# Substitutions in a minibinder for a CheX-like domain

The target is a chemotaxis phosphatase CheX-like domain-containing protein from Balneolaceae.

Target sequence: MVMNKLEQKKGTKASYADLVKEIAFKTFETTCYMFPLGEWELDDSEDMEKPDGSIRAIVEFDGATDGGLVISTTPHLLESIAANMLGIEAPSREVKEGALGEIANIICGNTVPGFAHNNEICYIRPPRIARESENFDEIYIDKASEHVEVILDEGIAHITIYYKAEATR

Starting binder sequence: MTEEELEILIKELEEQIESGEELAYLIEKSDGNGAPEHNEVNPIVVHMEFMKIVAEDQLKKAQ

Backbone model:
């Protein structure tokens, strides 16, 4: 799906948050067979454990805009991602990290076309697992950012996309 | 898969990943009005890297 160009120019919505959220839900459904909670189930989600950021995948991009997409999940969701993608139980940490990187790359790759402008595109860099010490709000201090909470039947994912801020007045 | 089959698969994946990385680099250097083919190669290479991680884990468990 492509964002409405008028909405992109306004800078009034949570610019790319809705796009990222839609792509994330689609990605989790198609790759992991996971589905959003219904509206009546959202009260139950208040009790769900939140991602603690101990394992994070980052996908960097540059070109039409410069930035990155960072994803973390709750421990159960991360285990379920790897398990469902591969048909295995009790995936190792390395396999869970690989699965998270794959998911991050798919989400980012489908998101960055929304930044295309004047025949310029974003080049996506291979995913990596963030070092524990990396603080992306500091690394991207001069970038615009959008934070997205994706609530699924298997747990919660937090996604942050950093991109070039619009020119200020 | 046997240990031997896993070792062969891992080596084949390493070769394909290296080739894909080189291709992605060359596409990016081709400049112009963007190089959308780079973003088509990227997910293939990333998927192969994921497959290699899985194969390495299976080999570790078999040893």
């Amino acid at each position: 799906m492509v964002m409405n160009k008028l909405e992109q120019k306004k800078g009034t919505k949570a610019s790319y948050a809705d796009l990222v959220k839609e792509i994330a839900f689609k990605t989790f459904e198609t790759t992991c067979y996971m589905f959003p909670l219904g509206e009546w189930e959202l009260d139950d989600s208040e009790d769900m454990e939140k991602p603690d950021g101990s394992i994070r995948a980052i996908v960097e991009f540059d070109g039409a805009t410069d930035g990155g997409l960072v994803i973390s999940t709750t421990p159960h969701l991360l285990e379920s991602i790897a398990a469902n993608m591969l048909g295995i139980e009790a995936p190792s940490r390395e396999v869970k990290e690989g699965a998270l990187g794959e998911i991050a790359n798919i989400i980012c790759g489908n998101t960055v076309p929304g930044f295309a402008h004047n025949n310029e595109i974003c080049y996506i860099r291979p995913p990596r697992i963030a070092r524990e010490s990396e603080n992306f709000d500091e690394i991207y201090i001069d970038k615009a950012s959008e934070h997205v909470e994706v609530i699924l039947d298997e747990g919660i994912a937090h996604i942050t996309i950093y991109y070039k801020a619009e020119a200020t007045r | 898969m046997t240990e031997e089959e896993l070792e062969i698969l891992i080596k084949e994946l390493e070769e394909q990943i290296e080739s894909g990385e080189e291709l992605a680099y060359l596409i990016e250097k081709s400049d112009g009005n963007g190089a959308p083919e780079h973003n088509e190669v990227n997910p293939i290479v990333v998927h192969m890297e994921f497959m290699k991680i899985v194969a390495e884990d299976q080999l570790k468990k078999a040893q």

All structures here are computed, and each effect on binding is a model's judgment of the predicted interface, not a measurement.

1. What does N39V+F50L, in the binder's second helix, do to the starting design, our first reference? It brings a large predicted loss, and the variant cannot be placed reliably on the target. In the reference, Asn39 hydrogen-bonds to the backbone of target Cys122 and Ile124, while Phe50 rests against target Met85, Leu86, Gly98, Ala99 and Glu102. Valine cannot make those side-chain bonds and leucine covers less surface, so either could be responsible.

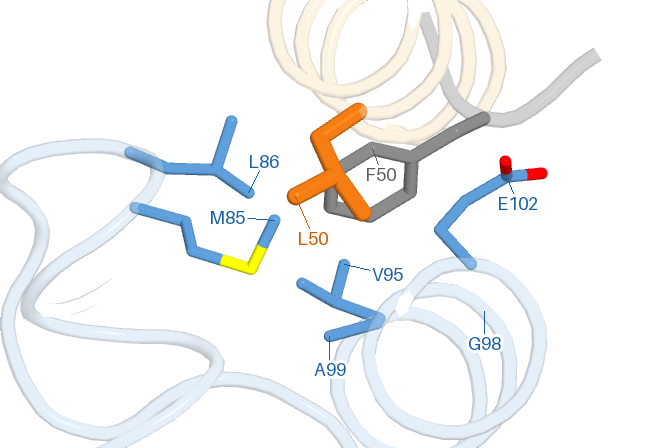
F50L near target Met85, Leu86, Gly98 and Glu102, with the old side chain gray, the new one orange and target residues blue, as in all close-ups. Only one of the repeated predictions is pictured each time, with dashes for its possible hydrogen bonds; the text goes by what most predictions agree on, which may be fewer bonds.

2. How does N42I, on the same helix, compare? It ranks far worse, with no dependable bound structure. Binder Asn42 hydrogen-bonds to target Asn105. Isoleucine is similar in size but has no polar group, which suggests that this spot needs a hydrogen-bonding partner.

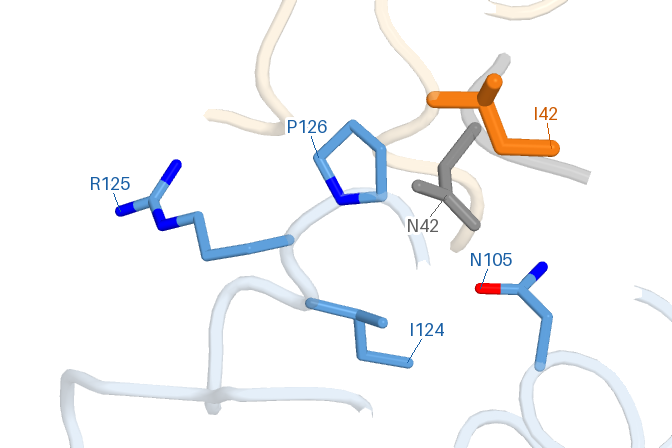
N42I laid onto the reference pose, near target Asn105, Ile124 and Arg125.

3. What happens when E28R reverses a charge in the first helix? The change is predicted to be strongly deleterious. Binder Glu28 lies against target Tyr123 and forms a salt bridge with Arg125, despite the nearby negative Asp62. Arginine keeps the tyrosine contact and pairs with Asp62 instead, while binder Val46 gains a contact with target Pro126. The original pairing with Arg125 seems to be worth more than both additions.

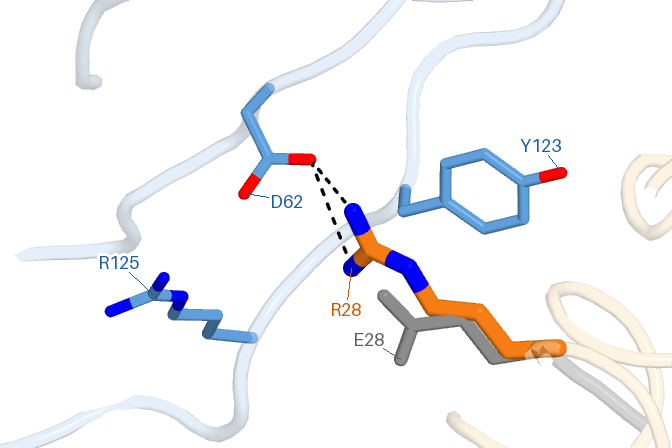
E28R with target Asp62, Tyr123 and Arg125.

4. Where does G34E+H47K, both in the second helix, leave the design? It ranks worse than the reference. Binder Gly34 only grazes target Asn119, Ile121 and Tyr123, and glutamate just brushes Tyr123. Binder His47 packs against and hydrogen-bonds to target Glu102, which lysine hardly reaches despite its complementary charge. Losing that close fit may be the cost, though the two substitutions cannot be separated.

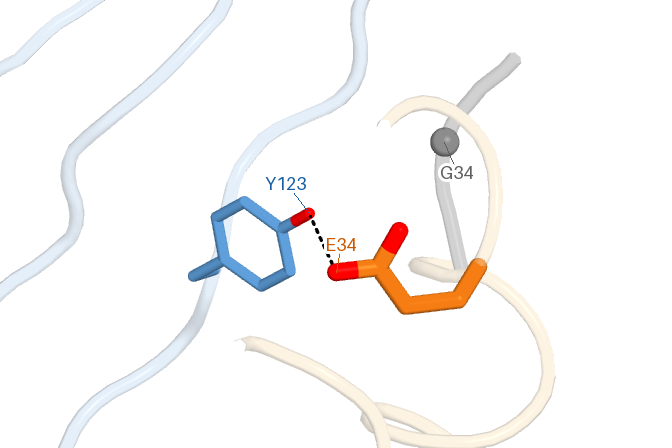
G34E near target Tyr123, with the old binder laid onto the new pose.

5. What about placing two amides side by side with V46N+H47Q? The result is a predicted loss. Asn46 keeps the valine's packing against target Asn105 and Pro127 and adds a hydrogen bond to Asn105, as does the backbone of binder Pro43. However, binder Asn42 loses its own bond to Asn105, Gln47 touches target Glu102 without bonding, and binder Ile53 loses contact with target Glu94. The new bonds apparently do not repay what is displaced.

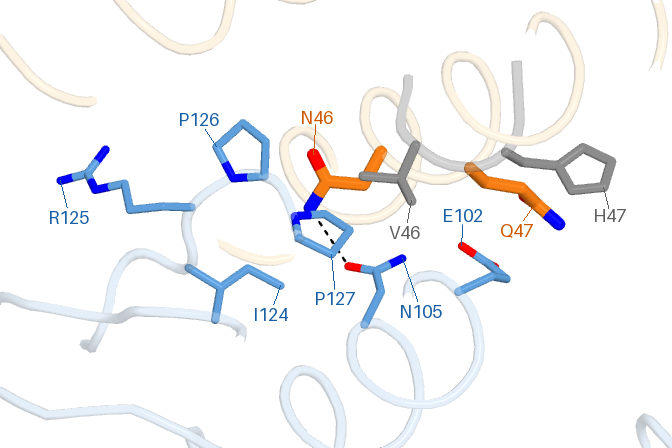
V46N+H47Q with target Glu102, Asn105 and Pro127.

6. How does the conservative substitution V46I fare alone? It ranks far worse, and the model settles on no convincing complex. Isoleucine adds just one methylene group to the valine that sits against target Asn105 and Pro127. That space may be tight, although without a reliable structure crowding is only an inference.

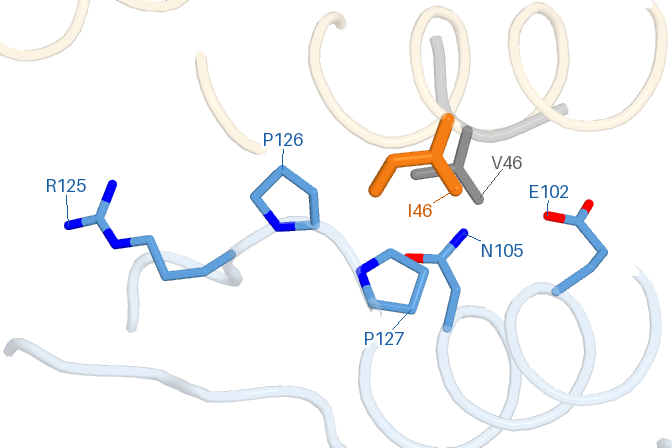
V46I with target Asn105, Pro126 and Pro127.

7. What follows from N39G+F50Y? A large predicted loss, with the binder's placement left uncertain. Glycine removes the amide that bonds to the backbone of target Cys122 and Ile124, and it also tends to loosen helices. Tyrosine keeps the ring at binder position 50 but brings a hydroxyl to a largely nonpolar patch. Either could explain the result.

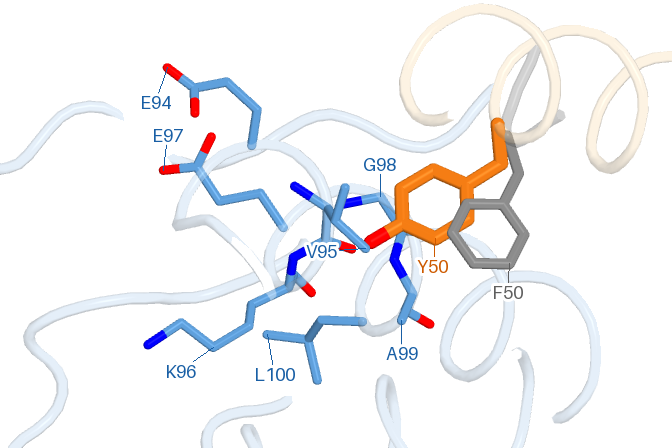
F50Y laid onto the reference pose, near target Val95, Gly98 and Ala99.

8. What is the effect of N33T+K61E, one in the connecting loop and one near the binder's C-terminus? The pair is predicted to be strongly deleterious and yields no trustworthy pose. Binder Asn33 only skims target Asn119, and binder Lys61 only skims target Ala90. Such faint contacts do not explain the outcome; loop shape or overall charge might be involved.

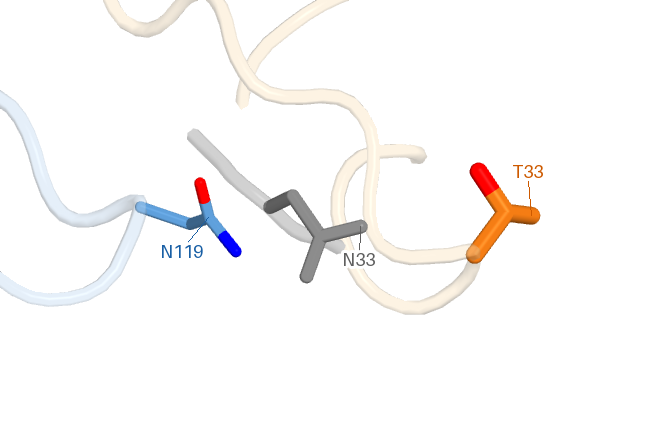
N33T laid onto the reference pose, near target Asn119.

9. How does the second helix respond to H38D? The variant ranks far worse and has no well-defined position on the target. Binder His38 lies against target Tyr123 and hydrogen-bonds to the backbone of Ile124. Aspartate is shorter, has no ring and cannot normally donate a hydrogen bond, so it probably serves neither role.

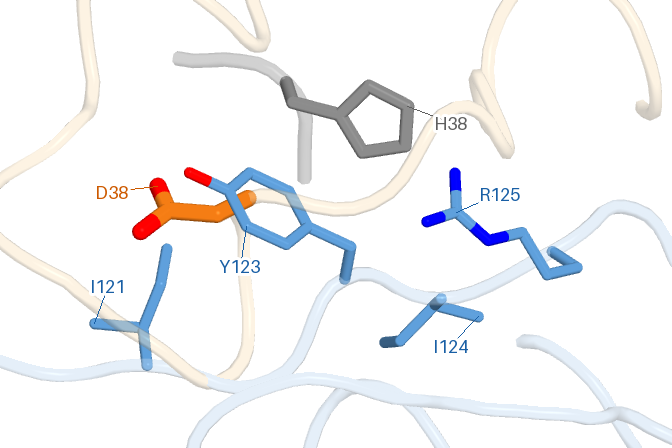
H38D laid onto the reference pose, near target Tyr123 and Ile124.

10. What does N39H do by itself? It gives a large predicted loss, again without a credible complex. An asparagine amide can donate and accept hydrogen bonds at once, which suits the backbone of target Cys122 and Ile124. Histidine is also polar, but its bulkier ring presents those groups differently. Geometry therefore seems to count here as well as polarity.

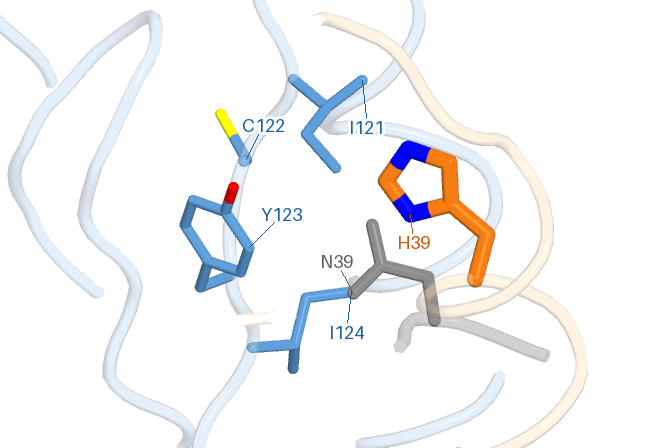
N39H with target Cys122, Tyr123 and Ile124.

11. How does D57S, late in the second helix, compare with the reference? It ranks far worse. Binder Asp57 hydrogen-bonds to target Ser92 and packs against Val95, though it sits near the like-charged Glu94. Serine removes that repulsion but makes only glancing contact with Ser92 and Val95. The aspartate's reach and hydrogen bond appear to outweigh its awkward neighbor.

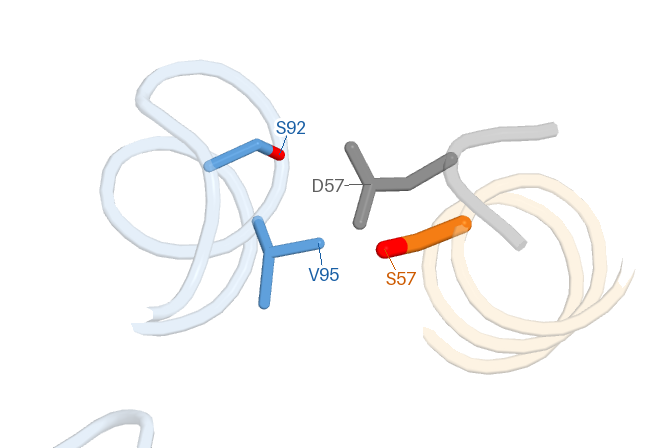
D57S with target Ser92 and Val95.

12. What comes of V46H+H47R? A large predicted loss, and no reliable docking. Histidine puts a ring where binder Val46 fits against target Asn105 and Pro127, and arginine is much longer than the histidine that meets target Glu102. Added bulk would be consistent with V46I, but neither substitution is isolated here.

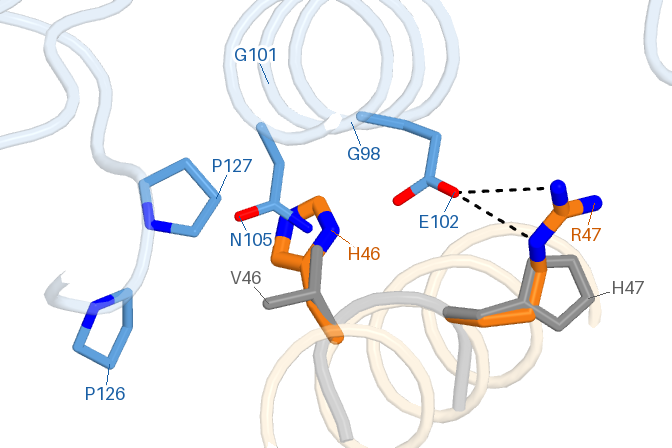
V46H+H47R with target Glu102, Asn105 and Pro127.

13. How does E28N+F50K, with one substitution in each helix, turn out? It is predicted to be strongly deleterious, leaving the pose unresolved. Neutral asparagine cannot form the salt bridge with target Arg125. Lysine could in principle pair with target Glu102, but it brings a charge to the greasy surface around Met85, Leu86 and Ala99. Both changes may contribute.

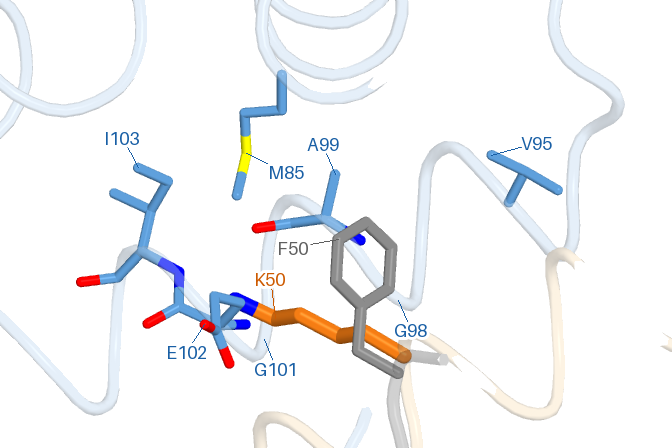
F50K laid onto the reference pose, near target Met85, Ala99 and Glu102.

14. What if position 50 alone changes, through F50I? The variant ranks far worse, with no dependable bound structure. Isoleucine is hydrophobic, but its short, branched shape probably cannot span the target surface from Met85 and Leu86 to Gly98, Ala99 and Glu102 as a flat ring does. Hydrophobicity alone seems insufficient.

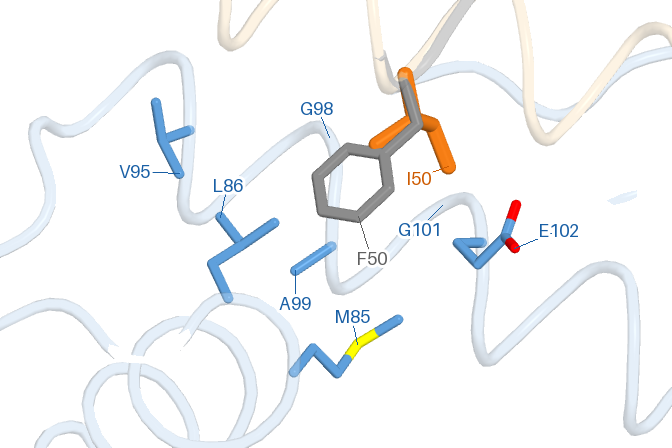
F50I laid onto the reference pose, near target Met85, Leu86, Gly98 and Ala99.

15. What does G32P do in the loop between the helices? It is predicted to be beneficial, and this variant becomes the reference. Binder Gly32 has no consistent contact with the target, and proline only grazes target Tyr123, so contacts explain little. Proline restricts the backbone and may steady the loop in a shape that positions the helices well.

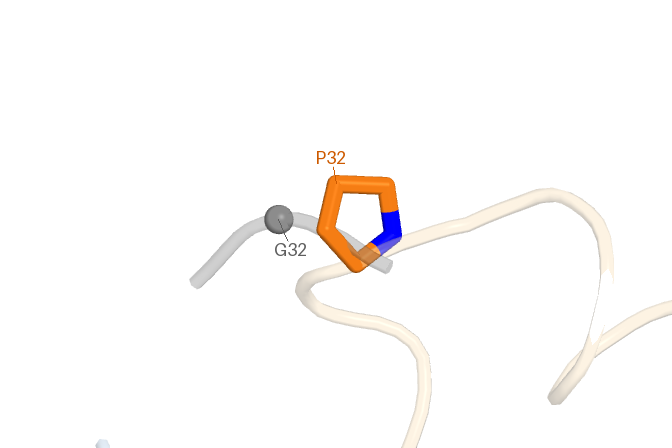
G32P, with no target residue close enough to be drawn.

16. With Pro32 in place, how does N39V+V46S fare? It ranks far worse than the new reference and cannot be positioned with confidence. Valine again removes the amide that bonds to the backbone of target Cys122 and Ile124, while serine offers less nonpolar surface to target Pro127. The loss matches the other changes at binder position 39, though serine may share the responsibility.

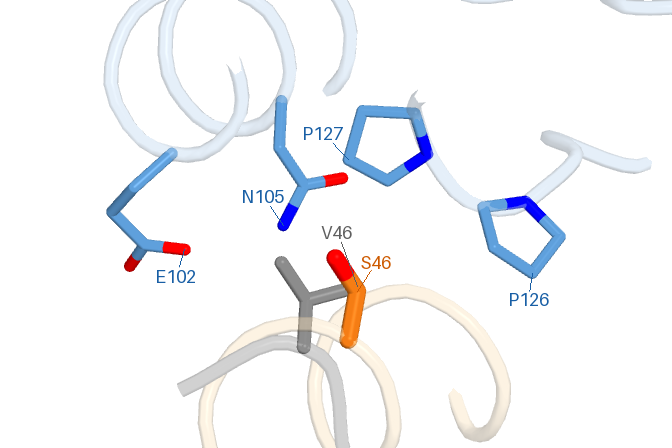
V46S with target Asn105, Pro126 and Pro127.

17. What does E28K do on the same background? It brings a large predicted loss. Lysine keeps the contact with target Tyr123 and forms a salt bridge with Asp62, but now faces Arg125 with a like charge. The backbone of binder Asp31 gains a hydrogen bond to Tyr123, and binder Val46 reaches target Pro126. As with E28R, the extra contacts do not seem to make up for the pairing with Arg125.

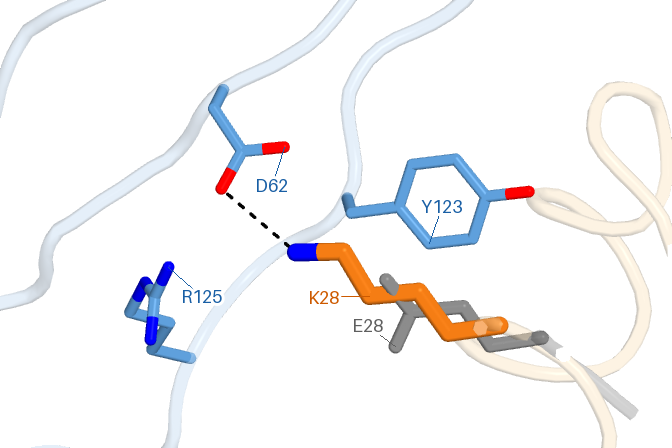
E28K with target Asp62, Tyr123 and Arg125.

18. How does P36I+N42Q, both in the second helix, compare? It is a predicted gain and becomes the reference. Ile36 packs against target Ile121, as proline did. Gln42 keeps the hydrogen bond to target Asn105, and its longer side chain also packs against Ile124 and bonds to the backbone of Arg125. Keeping an amide while extending its reach is a plausible explanation, especially given N42I, but Ile36 may contribute too.

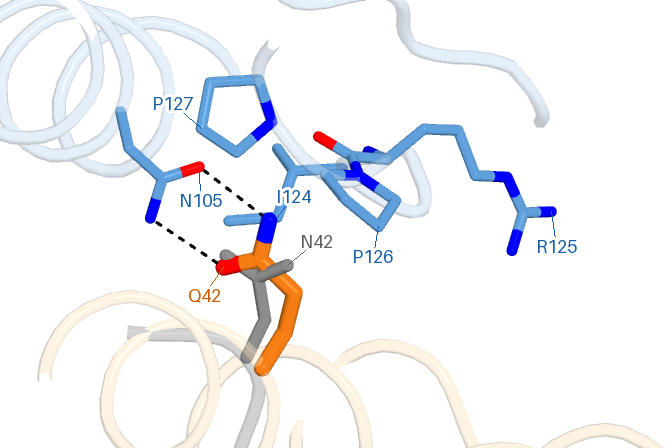
N42Q with target Asn105, Ile124 and Arg125.

The best design overall carries G32P+P36I+N42Q. It ranks far better than the start, and its interface is predicted with confidence.

Final binder sequence: MTEEELEILIKELEEQIESGEELAYLIEKSDPNGAIEHNEVQPIVVHMEFMKIVAEDQLKKAQ

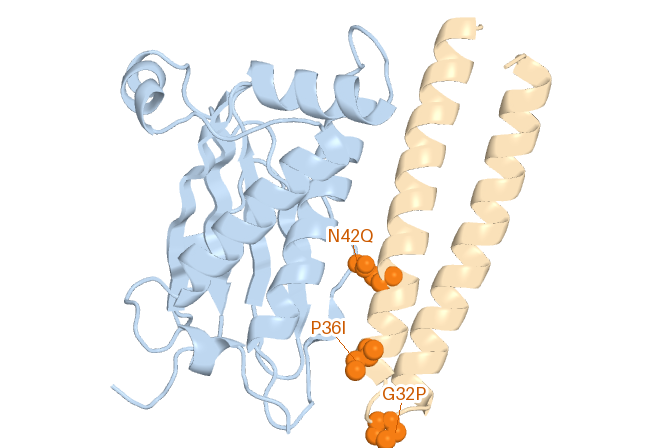
The final complex, with the target pale blue, the binder pale orange and the side chains that differ from the start as orange spheres.

What does this target want from a binder? Along target residues Ile121 to Arg125, the predictions favor precisely placed polar groups next to close packing. That means an asparagine at binder position 39 for the target's backbone, and an amide at 42 for Asn105, with glutamine reaching further. His38 lies against Tyr123, although its backbone hydrogen bond is absent from the final model. Glu28 pairs with Arg125. Proline is favored in the loop at 32, and isoleucine at 36, tried only together with Gln42, covers Ile121.

Against the target's helices, the predictions favor a compact valine at binder position 46, a hydrogen-bonding histidine at 47 for Glu102, and a phenylalanine at 50 over Met85, Leu86, Gly98 and Ala99. Ile53 and Val54, never varied, extend the nonpolar packing, and Asp57 reaches target Ser92.

The predictions argue against a positive charge at binder position 28, aspartate at 38, any of the replacements tried at 39, a nonpolar side chain at 42, extra bulk at 46, loss of the ring at 50 and a shorter side chain at 57. They also caution against trading an existing salt bridge or hydrogen bond for a new one simply because the new one looks attractive.